# Side-chain changes in a minibinder against a bacterial 2OG-Fe(II) oxygenase

## The starting design

The starting design was a 69-residue minibinder of three strands and a helix, modelled against a bacterial 2OG-Fe(II) oxygenase.

Target sequence: MGAGGTPPVAGMTPVGLNERLRFYRYDRGHYFAPHHDGSFRRNRYEFSLYTVLIYLNEGFEGGSTDLLNDDDSVLYRLVPETGMAFLFRHELLHTGAEVLSGSKYVLRSDVMYRLPIAL

Starting binder sequence: MSEEKLTIFLELDEDTGIIIKLKIKPDEPVAIVKFDIVKNGKVVNPNTLLERLKELAEYFEEEEEEEEE

The binder's third strand paired with the target strand carrying A85 and L87 through backbone hydrogen bonds. Its first strand lay along target P14 to L21, and its helix rested against target F23, L56 and Y105. All structures and binding effects here are model predictions, and experiments might show otherwise.

## V to I at position 30

Binder V30, in the third strand, lay against target F86. The calculation neither favored nor disfavored isoleucine, and valine stayed. I30 also reached target Y76 and F88, but touching more of this aromatic patch brought no predicted benefit.

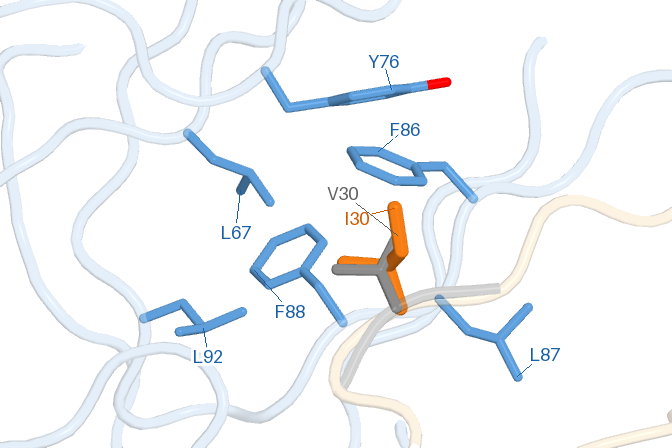
V to I at position 30 near target Y76, F86 and F88, with the old side chain gray, the new one orange and target residues blue. In every panel, a dashed line is a polar contact in that particular model; the text follows the consensus of the predictions, so the two can differ.

## F to S at position 35

Binder F35, just past the third strand, contacted target I54, Y55, G83, M84 and A85, and shared a backbone hydrogen bond with G83. The mutant was disfavored by the calculation. S35 kept that bond and added another to the G83 backbone, which apparently could not compensate for the lost nonpolar packing.

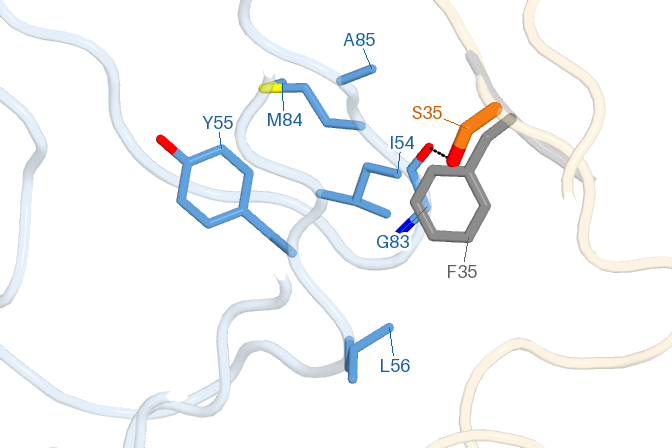
F to S at position 35, with target I54, Y55 and G83 to A85.

## E to A at position 28, K to E at position 34

The backbone of binder loop residue E28 hydrogen-bonded to target Y50, while third-strand K34 only grazed target G83. The calculation disfavored the pair. A28 and E34 behaved much like their predecessors, and binder V30 shifted from target F86 to F88. These contacts offered no clear explanation.

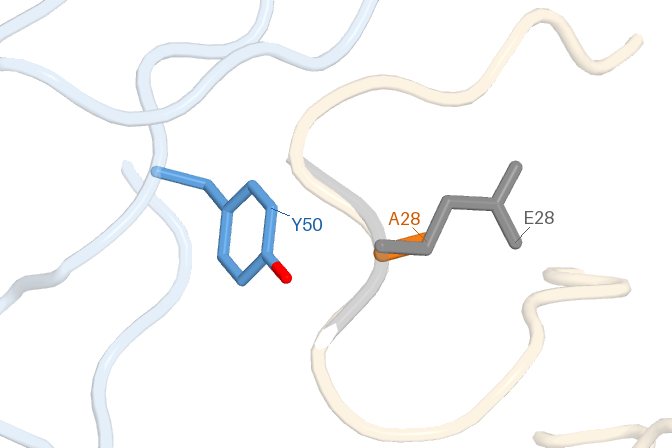
E to A at position 28, beside target Y50.

## E to Q at position 4, P to N at position 29

Binder E4, in the first strand, had no stable contact, and loop residue P29 shared a backbone hydrogen bond with target R89. This mutant was favored and became the working design. Q4 rested on target P14 and hydrogen-bonded to Y113 and the M12 backbone. N29 kept the bond to R89 and also packed against it. Both amides may have helped secure this end of the sheet, though their contributions were not separated.

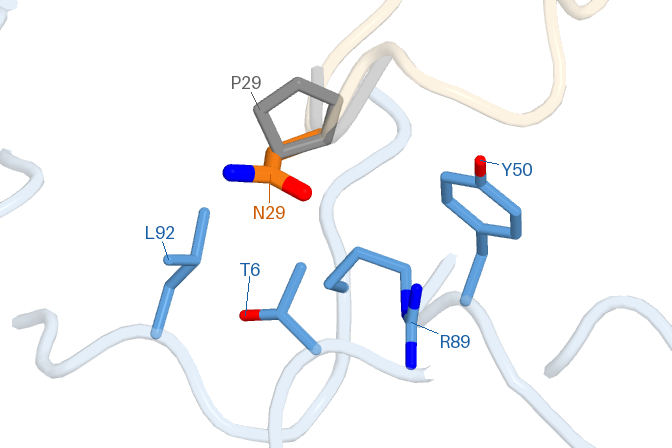
P to N at position 29, with target Y50, R89 and L92.

## I to V at position 8, F to M at position 35, K to N at position 54

Binder I8, in the first strand, covered target G16 and L17. F35 occupied the site around target I54 and G83, and helix residue K54 leaned on target Y105. The calculation rated the mutant about level with the working design, which was retained. V8 kept only L17, M35 kept I54 and G83, and N54 merely brushed target R25 and Y105. The thinner contacts did not account for the unchanged result.

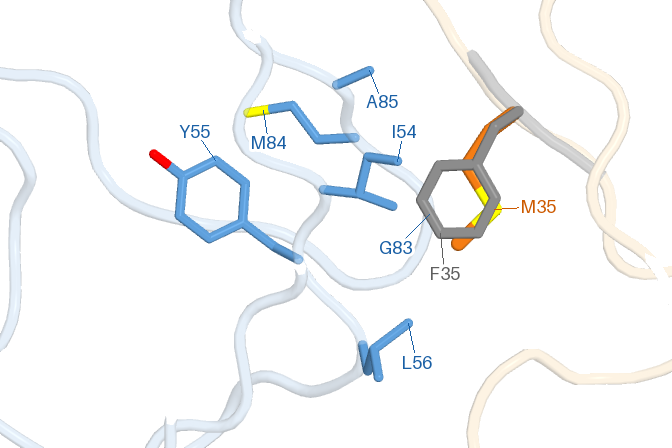
F to M at position 35, with target I54 to L56 and G83 to A85.

## I to V at position 8, N to K at position 47

Binder I8 again started on target G16 and L17, and helix residue N47 made marginal contact with target L56. The calculation favored these changes, and both were carried forward. V8 retained G16 and L17, K47 found no steady partner, and binder I24 gained target V111. A subtly better fit of the sheet was possible, but neither change could be credited alone.

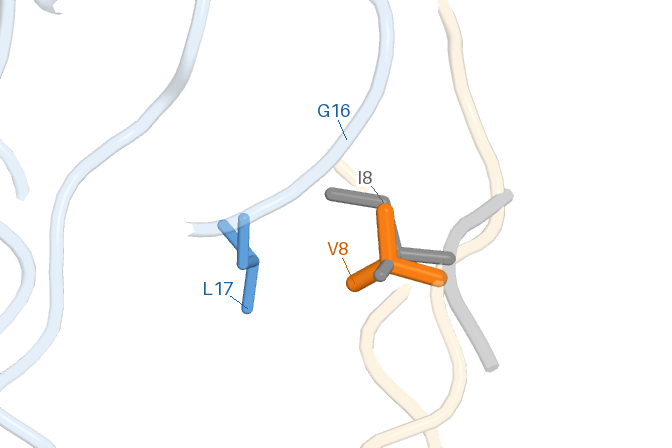
I to V at position 8, against target G16 and L17.

## L to Q at position 22, E to R at position 66

Binder L22, in the second strand, sat against target L87 and V111, while E66, late in the helix, had no lasting contact. The mutant was strongly disfavored. Neither new residue engaged the target, and binder Q4 lost its packing on target P14 and its bond to Y113. Placing a polar amide at a hydrophobic patch was the likelier cause, although R66 was not tested separately.

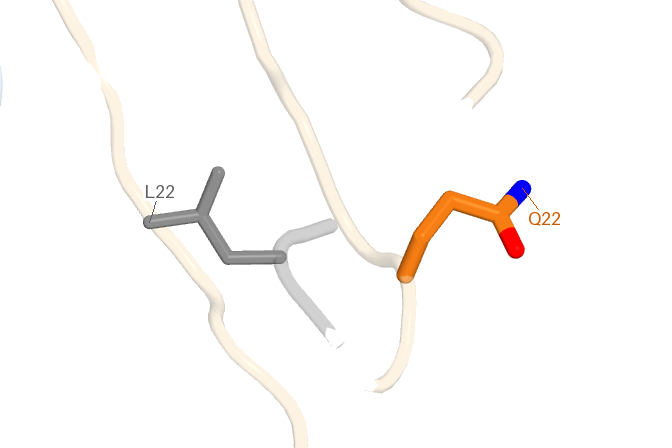
L to Q at position 22, with the old binder laid onto the new pose and no target residue near enough to draw.

## I to F at position 32

Binder I32 pointed from the third strand toward target L78, M84 and F86. Phenylalanine was disfavored by the calculation. F32 exchanged M84 for Y76, and binder helix residue A57 lost target F23. The larger, flat ring may have fitted this surface less well than a compact branched chain.

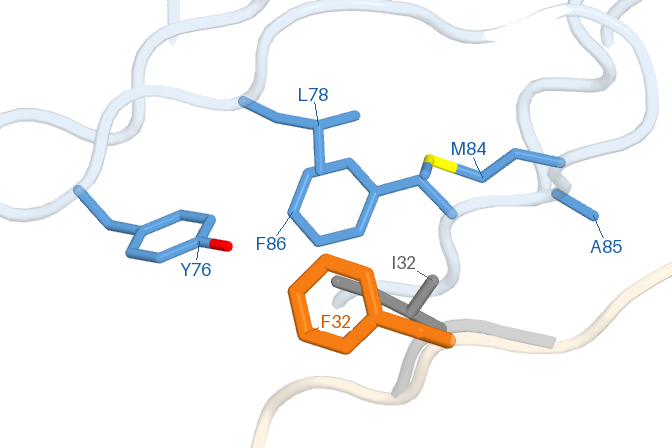
I to F at position 32, among target Y76, L78, M84 and F86.

## F to L at position 35, E to L at position 62

Binder F35 spanned target I54 to L56, G83 and M84, whereas helix residue E62 had no regular partner. The calculation disfavored this mutant by a wide margin. L35 kept only I54 and G83, L62 stayed off the target, and binder I24 lost target L87 and V111. Methionine had been tolerated with the same reduced contacts at position 35, so side-chain shape or the change at position 62 may also have mattered.

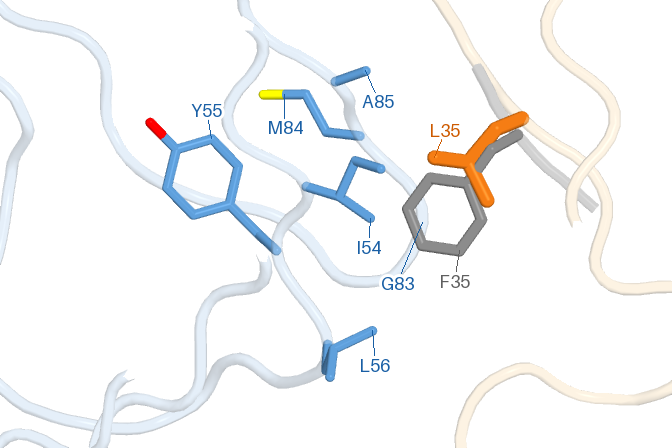
F to L at position 35, with target I54 to L56 and G83 to A85.

## V to N at position 33, L to V at position 50, E to Q at position 64

Binder V33 paired through its backbone with target A85. In the helix, L50 touched target L56, N57 and Y105, and E64 skimmed target Y24. Together the changes were favored, giving a new working design. N33 preserved the strand pairing, V50 met target N57 and T82, and Q64 had no stable contact. Binder P46 gained target G83, K47 gained T82 and I20 gained A85. The smaller valine may have let the helix start settle closer, but it was not isolated.

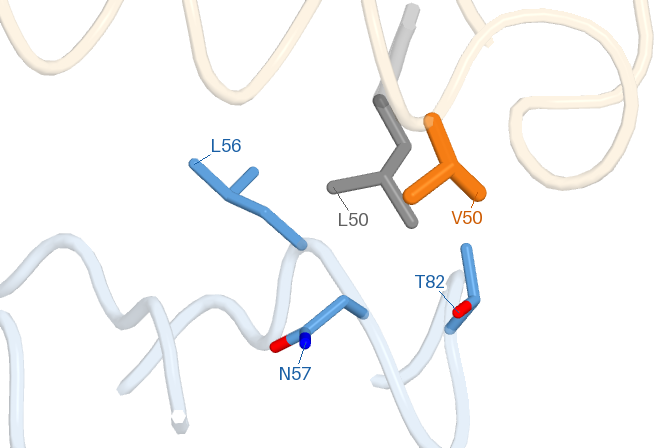
L to V at position 50 near target L56, N57 and T82, with the old binder laid onto the new pose.

## L to F at position 53, E to D at position 61

In the binder helix, L53 contacted target L56 and E61 contacted target F23. The calculation went against this mutant. F53 reached only L56, and the shorter D61 lost F23. Binder K54, E58 and F60 also lost packing on target N57, Y105 and L21, respectively, suggesting a less well seated helix.

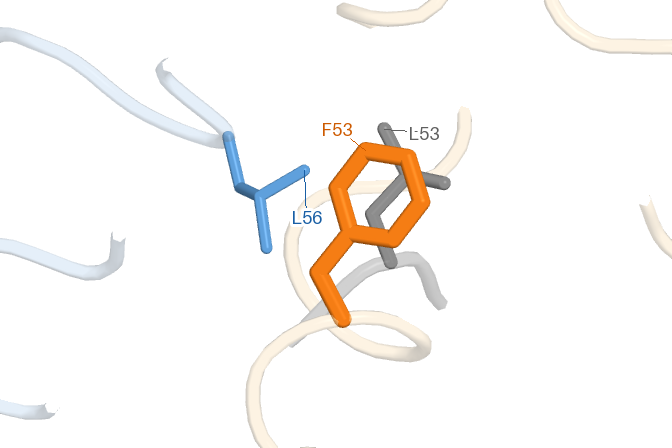
L to F at position 53, beside target L56.

## K to N at position 47, E to I at position 58

Binder K47 rested on target T82. Further along the helix, E58 lay against target F23 and Y105, formed a salt bridge with R25 and hydrogen-bonded to Y105. The pair was disfavored. The pose shifted, leaving N47 scarcely in contact with target L56 and I58 without a partner. Isoleucine could supply neither of the glutamate's polar interactions, a plausible cost, though reverting position 47 may have contributed.

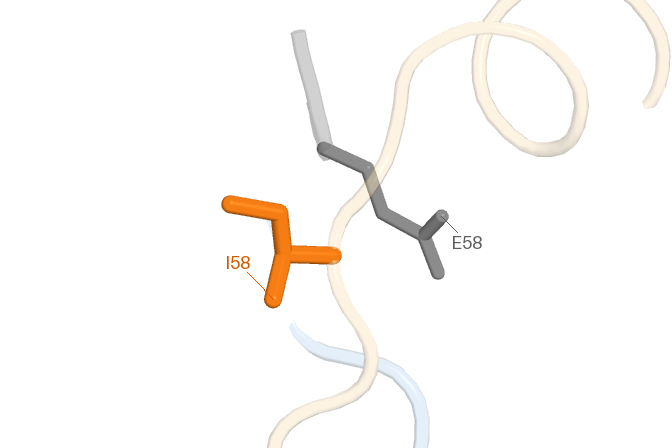
E to I at position 58, with the old binder laid onto the new pose and no target residue near enough to draw.

## K to R at position 34

Binder K34 made only glancing contact with target G83 and A85. The calculation showed no preference for arginine, so lysine remained. R34 formed a salt bridge with target E81 and hydrogen-bonded to the backbone of T82 and G83. Such bonds may have gained little over the interactions with water that they replaced.

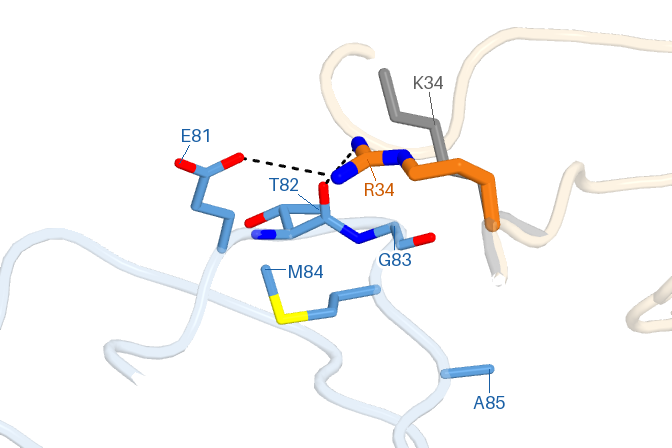
K to R at position 34, along target E81 to A85.

## F to I at position 35, V to P at position 50, F to L at position 60

Binder F35 covered target I54, Y55, G83 and M84. In the helix, V50 touched target N57 and T82, and F60 touched target L21. This combination was heavily disfavored. I35 retained only I54 and G83, P50 disengaged, and L60 moved to target F23. Binder E58 lost its salt bridge with target R25, although E61 gained one. Proline, lacking a backbone NH, may have distorted the helix and compounded the loss of the F35 ring.

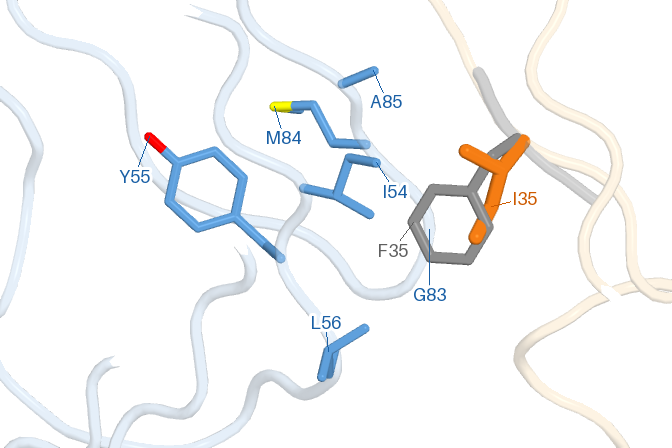
F to I at position 35, with target I54 to L56 and G83 to A85.

## I to V at position 20, F to H at position 35, F to N at position 60

Binder I20, in the second strand, lay on target I54 and A85, beside the site held by F35, while F60 met target L21. The calculation strongly disfavored the mutant. No reliable binding arrangement emerged, so new contacts could not be assigned. Reducing hydrophobic surface at all three positions probably removed too much support.

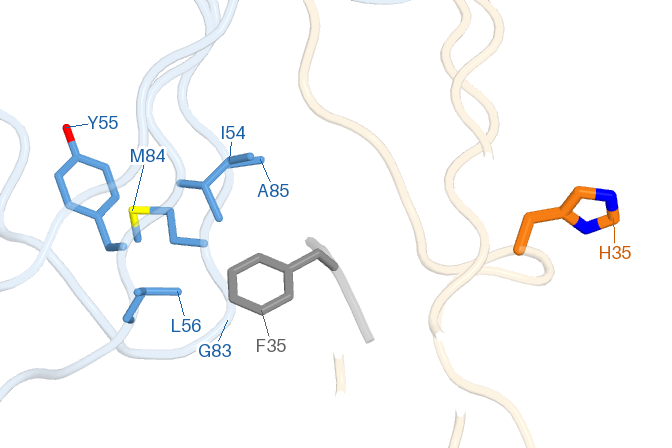
F to H at position 35 near target I54, Y55 and G83, with the mutant laid onto the earlier design's pose.

## E to I at position 61

Binder E61 reached from the helix to target F23. Isoleucine was favored by the calculation and was kept. I61 extended across target F23, Y24 and R25. Binder A57 gained target Y105, and Q64 met R22 and hydrogen-bonded to the F23 backbone, while F60 left L21. A nonpolar side chain likely suited this partly aromatic surface better than a carboxylate and helped seat the helix.

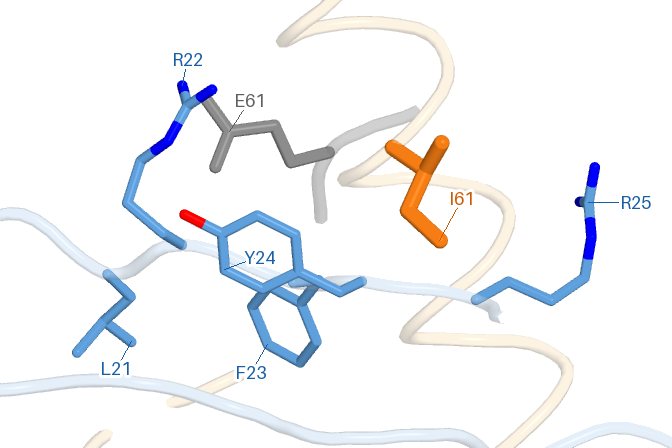
E to I at position 61, against target L21 to R25.

## The final design

The best design carried Q4, V8, N29, N33, K47, V50, I61 and Q64. The calculation favored it far above the start, and its predicted interface was confident.

Final binder sequence: MSEQKLTVFLELDEDTGIIIKLKIKPDENVAINKFDIVKNGKVVNPKTLVERLKELAEYFIEEQEEEEE

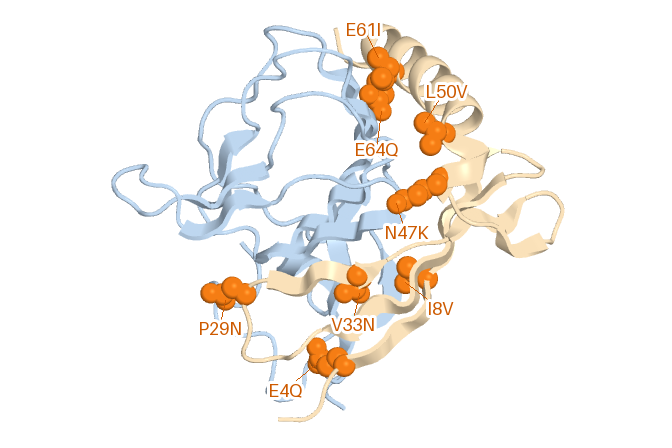
The final complex, with the target pale blue, the binder pale orange and side chains differing from the start as orange spheres.

## What the target wants from a binder

The predictions favored a sheet whose backbone, at binder positions 29, 31, 33 and 35, paired with target R89, L87, A85 and G83. Hydrophobic side chains supported it: L22 and I24 on target L87 and V111, isoleucine rather than phenylalanine at position 32, and F35 by target I54 and Y55. At position 35, serine was disfavored on its own, and only methionine appeared in a mutant that held level. Amides at positions 4 and 29 were favored together, as was valine at position 8 with lysine at 47.

Along the helix, the favored design placed a small valine at position 50, a glutamate at 58 facing target R25 and Y105, and an isoleucine at 61 over target F23 to R25. The strongly disfavored mutants, all with several changes, suggested avoiding polar residues at the hydrophobic sites, proline within the helix, and leucine, isoleucine or histidine at position 35. Extra contacts alone, as with I30 and R34, did not improve predicted binding.